# A minibinder for an archaeal RNA methyltransferase

An arginine, flanked by a second arginine and a lysine, sits in a positively charged loop of our target, the probable ribosomal RNA small subunit methyltransferase A of Natronomonas pharaonis. Facing it is a 68-residue minibinder. Every structure here is computed, and every verdict on binding comes from a prediction about the interface, not a measurement.

Target sequence: MRDPDALLVRAGVRGDPERDQHFLIDDRVLDRLPGYLPDSADTDHVLEIGGGTGALTDRLLDVADRVTVIERDPGLATFLTDEFADEIEAGSLTVIEGDALEVPLPDFTASVSNLPYGVSSEIAFRLLPEKRPLVLMFQQEFAERMAAEPGTDEYGRLSVTAGHYADVEVVEPVPKEAFSPPPAVESAVVRTTPREPPYEVPDDELFMRLVRAVFTQRRKTMRNAVRNTTHISGIEDAEAVVEAAGEDLMSKRAGNVPPEAFARLAAIAAEVDG

Starting binder: MTQEELEREIRAILQEMRELIADYRAEDGDGDPNLDKFERALDELERSPVSYDTLEQARIALQLLLWY

Folding the sequences together gives this model.
């Protein structure tokens, strides 16, 4: 098992906060990350976004048949290619130099990544629709919002949107000292376990627009939020939707509306516009 | 990055945050405690030293606000 501090020395890097580069150096955190994948996860092909100096990559190679690393930094991509030359020759590692938001995603069966926090939400929502198990490092508050339950202060659009694709759990808080250099905020590891939503959504785009729309007016009743945000939701006849949704749902505020009720509202909206 | 470049980048992020908060308030009005938290964070970042720590905190806050 390659030592994270030795990898930093061999790579000749110190991390660059300007480039959102915080290298995970805590051996215990690194060793636990692959184990957060569900026991049933298919580890035939594990995707890592942001390989850094390869500390996590090295652990993933012990549990996966293949690993693909997408690394944006050309110097780090070159270092990974040289450091892991044997694994690349054996066919167990592929290094893609590129932007994870732009390069085509490989066909992967799971992902374990220490994400760059400046674009972590965009990367996460590129991965979640693939419906594969994910173990992702996020800034702590973002992780808490992803996993939040209705009625809590953290519950919002992010909670409903992420929960549409997967069961979302915060599995480990990670102190900033686990990284070199330490980031500005604490971190957390999130596990997402894909599953079919426990509700039906006939139009995913409408569902997502409706959720985004009503959370812009989270202090209003759902009745007023639905009426006032048709420019976001695209609902043509808000009054018909409000009438069909019923008083119980329409008297709540978005923060107290569980995801299945948003799905029911989206189904109503699809029928009214249909 | 020079101090001038760093300050310019921080200021650009804070301006984007200010615009997003204004957009959310236009939809929902004043008095949202979550937006109040973002506004306090913005105010604190404006008073913070020009530094890579401030830049990183601004980037992190913007990520949270984009998914508000």
């Amino acid at each position: 098992m390659r030592d994270p501090d030795a990898l930093l020395v061999r790579a000749g890097v110190r991390g660059d906060p300007e480039r959102d580069q915080h290298f995970l150096i805590d051996d215990r955190v690194l060793d636990r990350l692959p184990g957060y994948l569900p026991d049933s996860a298919d580890t035939d092909h594990v995707l890592e976004i942001g390989g850094g100096t390869g500390a996590l990559t090295d652990r993933l190679l012990d549990v996966a048949d293949r690993v693909t690393v997408i690394e944006r930094d050309p110097g780090l991509a070159t270092f990974l290619t040289d450091e892991f030359a044997d694994e690349i020759e054996a066919g167990s590692l592929t290094v893609i130099e590129g932007d994870a938001l732009e390069v085509p995603l490989p066909d992967f069966t799971a992902s374990v990544s220490n994400l760059p926090y400046g674009v972590s939400s965009e990367i996460a929502f590129r991965l979640l629709p693939e419906k594969r198990p994910l173990v992702l490092m996020f800034q702590q508050e973002f992780a808490e919002r992803m996993a939040a339950e209705p009625g809590t202060d953290e519950y919002g659009r992010l909670s409903v949107t992420a929960g549409h694709y997967a069961d979302v759990e915060v599995v480990e808080p990670v102190p900033k000292e686990a990284f070199s250099p330490p980031p500005a905020v604490e971190s957390a590891v999130v596990r997402t376990t894909p599953r079919e939503p426990p509700y039906e959504v006939p139009d995913d785009e409408l569902f997502m627009r409706l959720v985004r729309a009503v959370f812009t007016q989270r202090r209003k009743t759902m009745r007023n939020a639905v009426r006032n945000t048709t420019h976001i939701s695209g609902i043509e006849d808000a009054e018909a939707v409000v009438e069909a949704a019923g008083e119980d749902l329409m008297s709540k505020r978005a923060g107290n509306v569980p995801p299945e009720a948003f799905a029911r509202l989206a189904a109503i909206a699809a029928e009214v516009d249909g | 990055m020079t101090q001038e470049e760093l300050e310019r980048e921080i200021r650009a992020i804070l301006q984007e945050m200010r615009e997003l908060i204004a957009d959310y308030r236009a939809e929902d009005g004043d008095g949202d405690p979550n937006l109040d938290k973002f506004e306090r964070a913005l105010d604190e970042l404006e008073r913070s030293p020009v530094s890579y720590d401030t830049l990183e905190q601004a980037r992190i806050a913007l990520q949270l606000l984009l998914w508000y």

That arginine is target R219, and binder D28, in helix 1, lies against it. Binder helix 3 supplies much of the remaining interface, from E56 beside target H22 to W67 beside target F125. Each mutant is built on, and compared with, the best design so far, which we call the working design.

## Around the target's arginines

Say we engineer F38M into the binder. Is the prediction a gain, a loss, or no real change in binding? No real change. Phenylalanine at this helix 2 position only grazes target R145, and methionine does likewise, so the ring seems to offer the interface little. We keep F38.

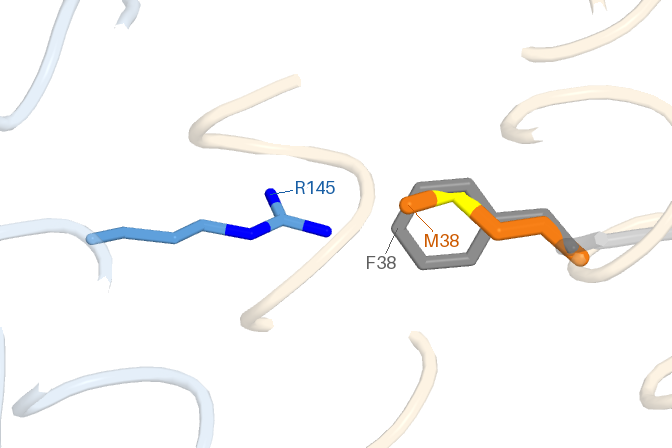
F38M near target R145, with the old side chain gray, the new one orange and target residues blue. Each close-up shows one of several predicted models, with close polar atoms joined by dashes; the text follows the consensus of the predictions, so the two can differ.

Would we expect D28N/G31A/R59L to bind less well than the working design? Yes, far weaker binding is predicted. Binder D28 forms a salt bridge with target K220, binder G31 skims target R219, and binder R59 hydrogen-bonds to the backbone of target P17 and E18. The mutations remove charges and restrict a flexible loop, but the mutant cannot be placed reliably on the target, so the cause stays open. We discard it.

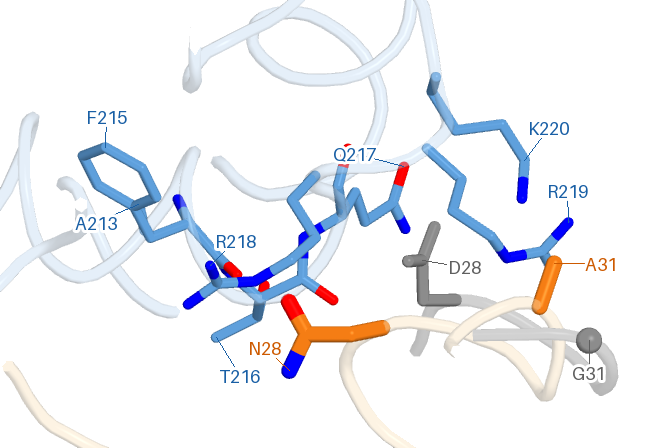
D28N and G31A, laid onto the earlier design's pose, near target T216 through K220.

Is N34Q neutral as far as binding goes? No, it is predicted to be strongly beneficial. Both amides, in helix 2, merely brush target D153 and R218. Elsewhere, binder Q63 gains contacts with target V119 and S120, while binder D28 loses a hydrogen bond to the target R219 backbone. These shifts do not readily explain so large a gain. N34Q enters the working design.

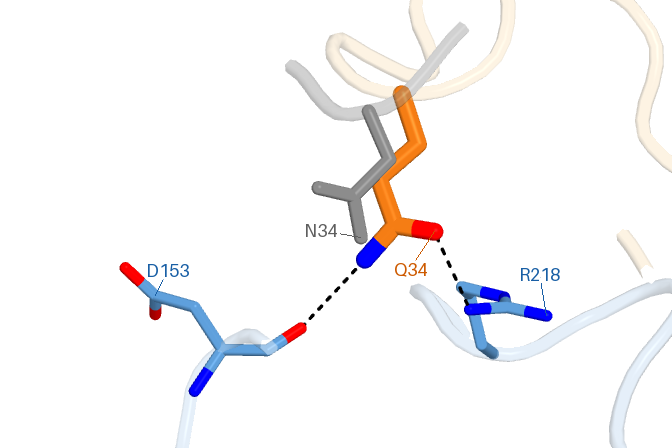
N34Q beside target D153 and R218.

## Helix 3 and the target's basic loop

Consider Q57I/I60L. Does it raise, lower, or preserve predicted binding? It raises it. Binder Q57 hardly reaches target A184, whereas isoleucine rests against it. At binder position 60, leucine keeps isoleucine's packing with target Q139 and V185, though a backbone hydrogen bond to Q139 disappears. Nonpolar side chains plausibly suit this alanine and valine patch, but we cannot divide the credit. Both mutations go forward.

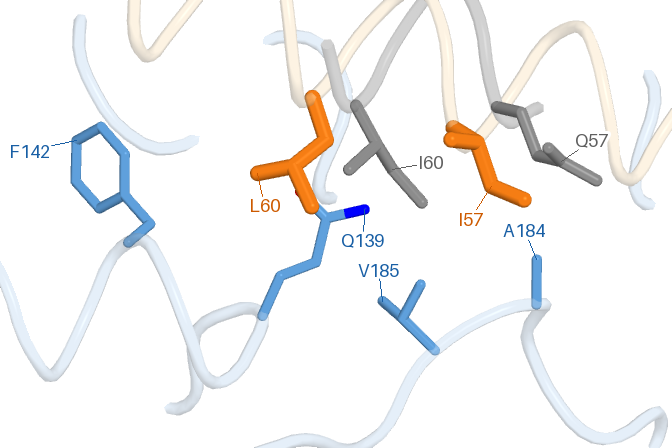
Q57I and I60L with target Q139, F142, A184 and V185.

How does D28Q/S48I alter the way the binder recognises the target? Modelled recognition worsens sharply. Glutamine at 28 keeps hydrogen bonds to the backbone of target R218 and R219 but loses packing against R219 and the salt bridge to target K220. Binder position 48 makes no lasting target contact as either residue. It is tempting to blame the lost charge, yet isoleucine might instead disturb the binder's own loop. Neither mutation stays.

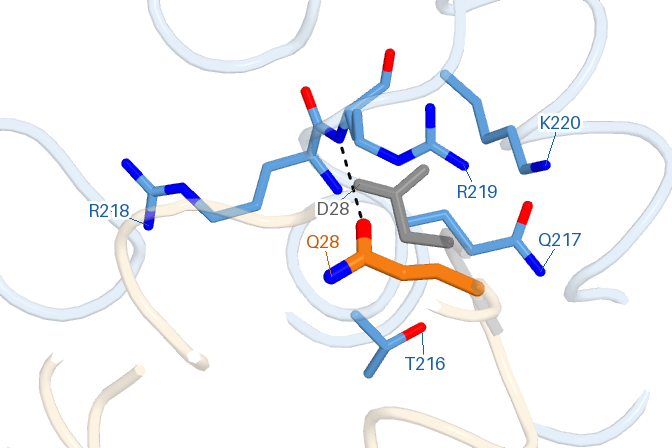
D28Q against target T216 through K220.

Suppose we introduce E56D. Gain, loss, or no real change? A predicted loss. Aspartate still hydrogen-bonds to target H22 and the A184 backbone and still lies against target P183. Farther away, however, binder Y24 and E27 lose their packing with target T216. Perhaps the shorter acid reaches its partners only by shifting the whole binder. We keep E56.

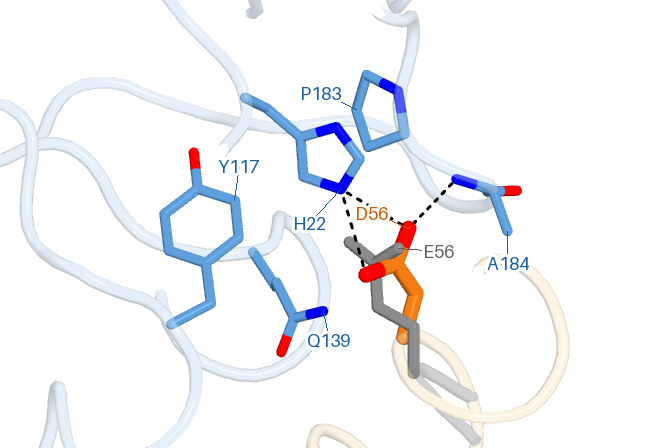
E56D among target H22, Q139, P183 and A184.

Should we anticipate weaker binding from D32M/L60F? Yes, the prediction is much weaker. Methionine, in a binder loop, touches target R218 as well as aspartate's partner R219. Phenylalanine adds target E141 and F142 to leucine's partners, Q139 and V185. Meanwhile, binder Q34 loses its hydrogen bond to target R145. More contact need not mean a better fit, and the added bulk may crowd the interface. The working design stands.

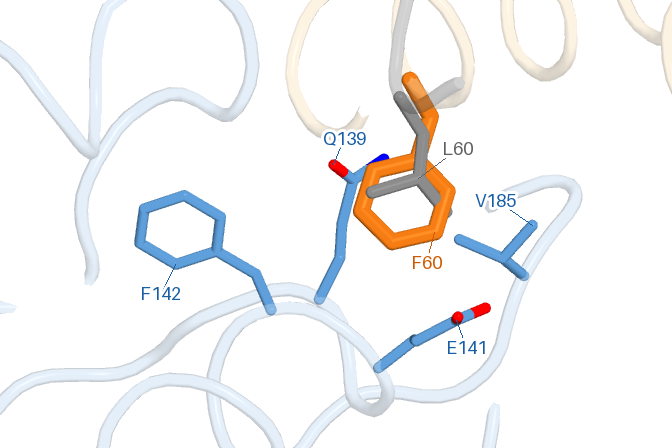
L60F among target Q139, E141, F142 and V185.

## The binder's loops and the length of helix 3

Is D30E/Y68F a neutral change? Yes, predicted binding is about the same. Binder position 30 gives up its backbone hydrogen bond to target R219, but neighbouring G31 picks one up. At the binder's C terminus, phenylalanine leans on target R218 as tyrosine does, suggesting that the hydroxyl is dispensable. Neither mutation is adopted.

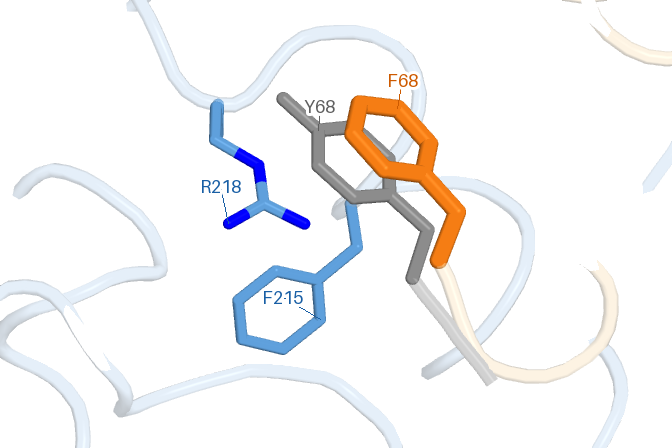
Y68F beside target F215 and R218.

Take D53M. Does it raise, lower, or preserve binding? It lowers predicted binding greatly. Both side chains sit against target A184, so the local contacts offer no explanation. Binder D28 loses some contacts with the target's basic loop, but those also vanish in the neutral D30E/Y68F. Aspartate often stabilises the start of a helix and might do so here for helix 3. D53 remains.

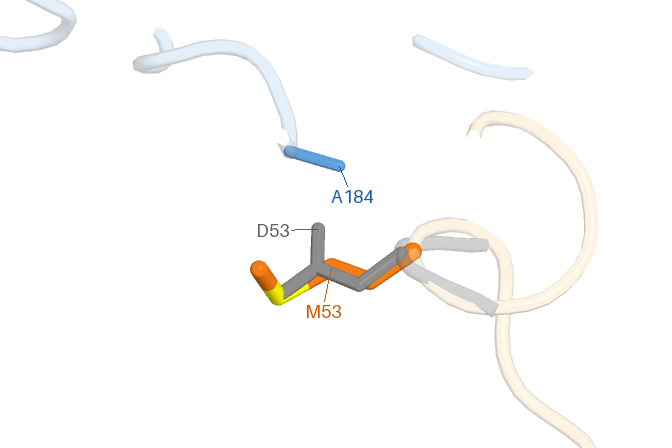
D53M next to target A184.

What does Y24F/L60H/L66E do to recognition of the target? It becomes far worse in the prediction. Binder position 24 still meets target T216, and binder position 66 keeps its backbone hydrogen bond to target R157. Histidine at 60 retains leucine's packing and even adds a hydrogen bond to target Q139. Replacing two leucines with polar groups may carry a cost in shedding water, though no single mutation is isolated. We take none forward.

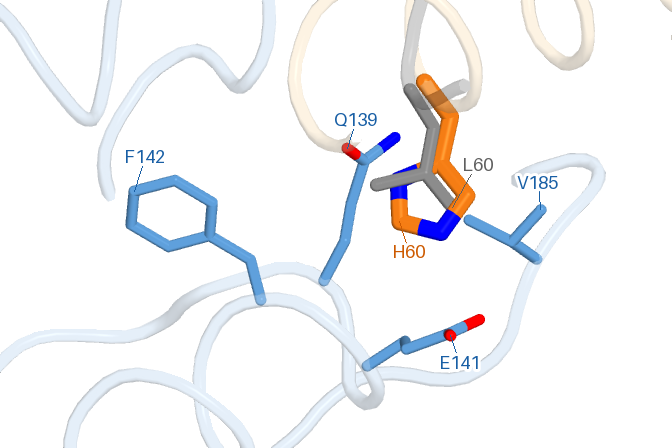
L60H with target Q139, E141, F142 and V185.

Say we build Y68V. Do we gain binding, lose it, or see little change? A large loss is predicted. Tyrosine lies against target R218, whereas valine makes only glancing contact with target R157, F215 and R218. Recall that the mutant carrying phenylalanine holds its ground. Together these results suggest that the arginine needs a broad ring to rest on, which a short, branched side chain cannot supply. Y68 stays.

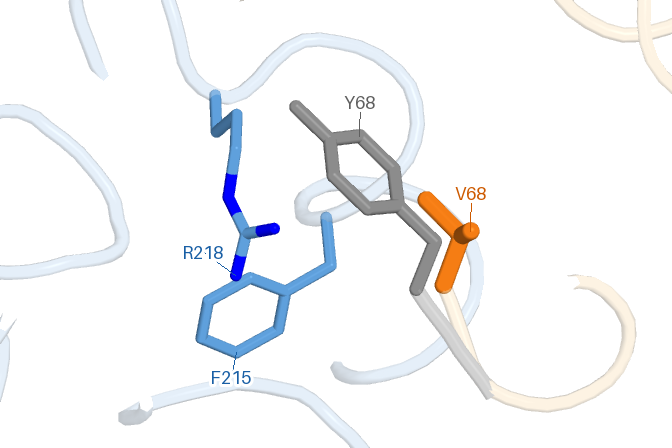
Y68V near target F215 and R218.

## The pocket at target F125 and the outer contacts

Would we expect E27A/E56I/W67Y to bind less well than the working design? Yes, far less well by prediction, and no trustworthy pose emerges. In the working design, binder E27 hydrogen-bonds to target H231, binder E56 does so to target H22, and binder W67 nestles among target S121, F125, R157, L158 and T161. Isoleucine cannot make glutamate's side-chain hydrogen bonds, and tyrosine may underfill the pocket, but either cause is conjecture. We set this mutant aside.

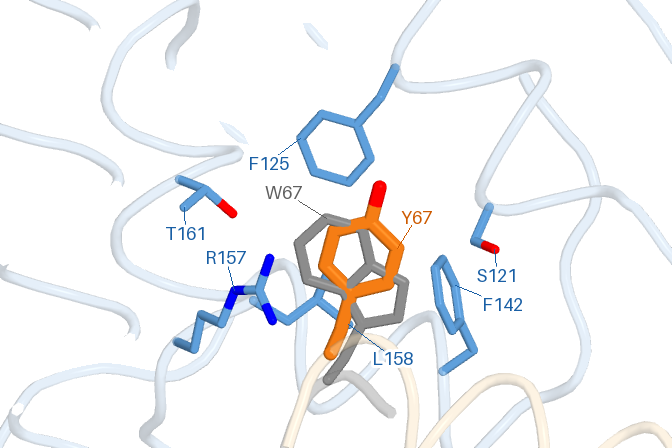
W67Y with target S121, F125, R157, L158 and T161.

Is E27A/D30P/Q63I neutral for binding? No, it is predicted to be beneficial. Alanine at 27 drops the contacts with target T216 and H231 while keeping a backbone hydrogen bond to target Q217. Proline at 30 loses the backbone bond to target R219. At binder position 63, a hydrogen bond to target S121 gives way to isoleucine packing against target F142. That hydrophobic contact could help, as could a stiffer binder loop. All three mutations join the working design.

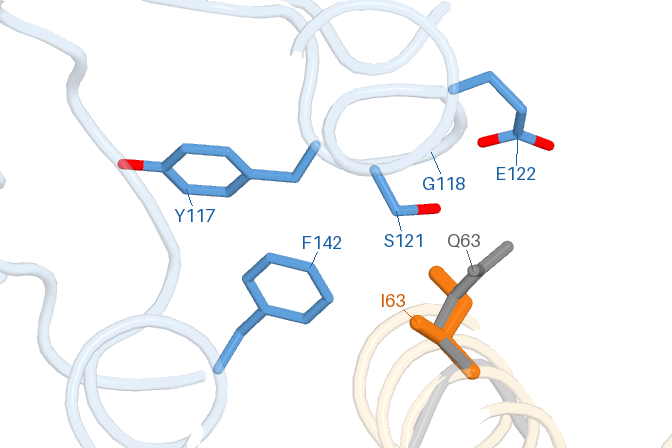
Q63I near target G118, S121 and F142.

Now consider D53F/W67V. Is binding raised, lowered, or preserved? It is predicted to fall steeply. Before mutation, binder D53 touches target A184, and binder W67 sits among target F125, R157, L158 and T161. Afterwards, the placement is too uncertain to read contacts from. Valine would probably leave the pocket largely empty, but D53M has shown that replacing the aspartate can be costly by itself. We retain both original residues.

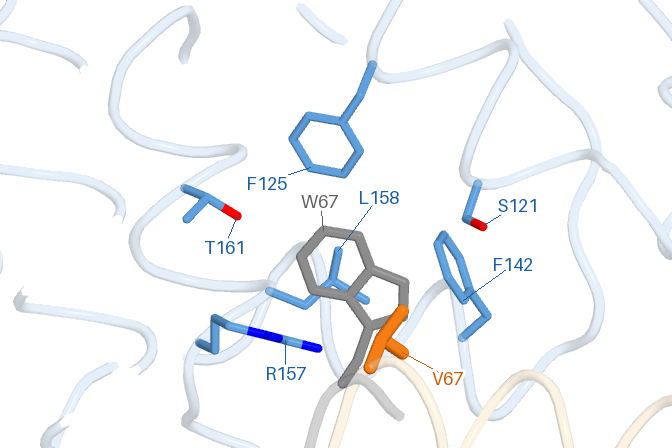
W67V with target F125, R157, L158 and T161.

How does D28Q/Y52H change recognition of the target? Predicted recognition is essentially unchanged. Glutamine again loses the salt bridge to target K220 and keeps the hydrogen bonds to the backbone of target R218 and R219, this time staying packed against R219. Histidine at 52 preserves tyrosine's contacts with target E18 but not P17. So the salt bridge looks dispensable in this setting, and we should not pin the fall of D28Q/S48I on charge alone. Neither mutation is kept.

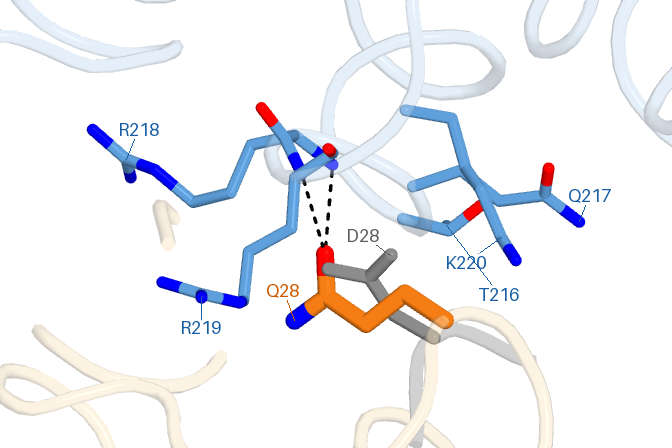
D28Q beside target Q217, R218, R219 and K220.

## The whole interface

The best design overall carries E27A/D30P/N34Q/Q57I/I60L/Q63I and is predicted to bind far better than the start.

Its sequence: MTQEELEREIRAILQEMRELIADYRAADGPGDPQLDKFERALDELERSPVSYDTLEIARLALILLLWY

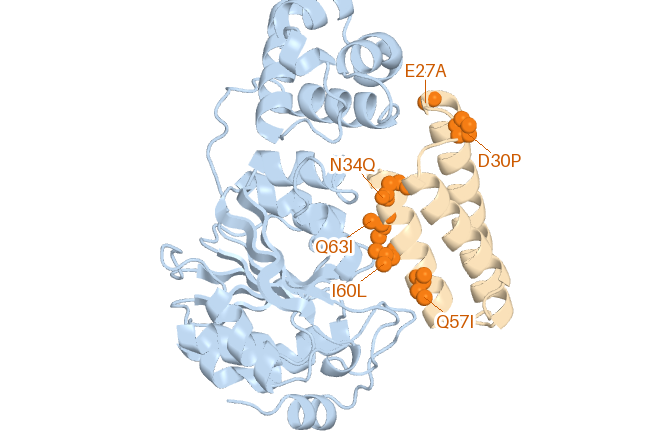
The final complex, with the target pale blue, the binder pale orange and side chains that differ from the start as orange spheres.

What, then, does this target want? The predictions favor an aliphatic face on binder helix 3: I57 against target A184, L60 against target Q139 and V185, and I63 and L64 against target F142. Beyond it, they favor tryptophan at 67 for the pocket around target F125 and an aromatic ring at 68 for target R218. The evidence for positions 57, 60, 63 and 67 comes only from combined mutations, and 64 is never varied.

Among the binder's polar residues, single mutations support aspartate at 53, glutamate at 56 for target H22, and glutamine at 34, which in the final model hydrogen-bonds to target R145 and the D153 backbone. Aspartate is the safest choice at 28, where it engages the backbone of the target's basic loop.

The predictions argue against shortening binder E56, replacing D53 with a large hydrophobic residue, or removing the ring at 68. More tentatively, they also discourage shrinking W67 or putting a ring at 60, even when that ring adds contacts.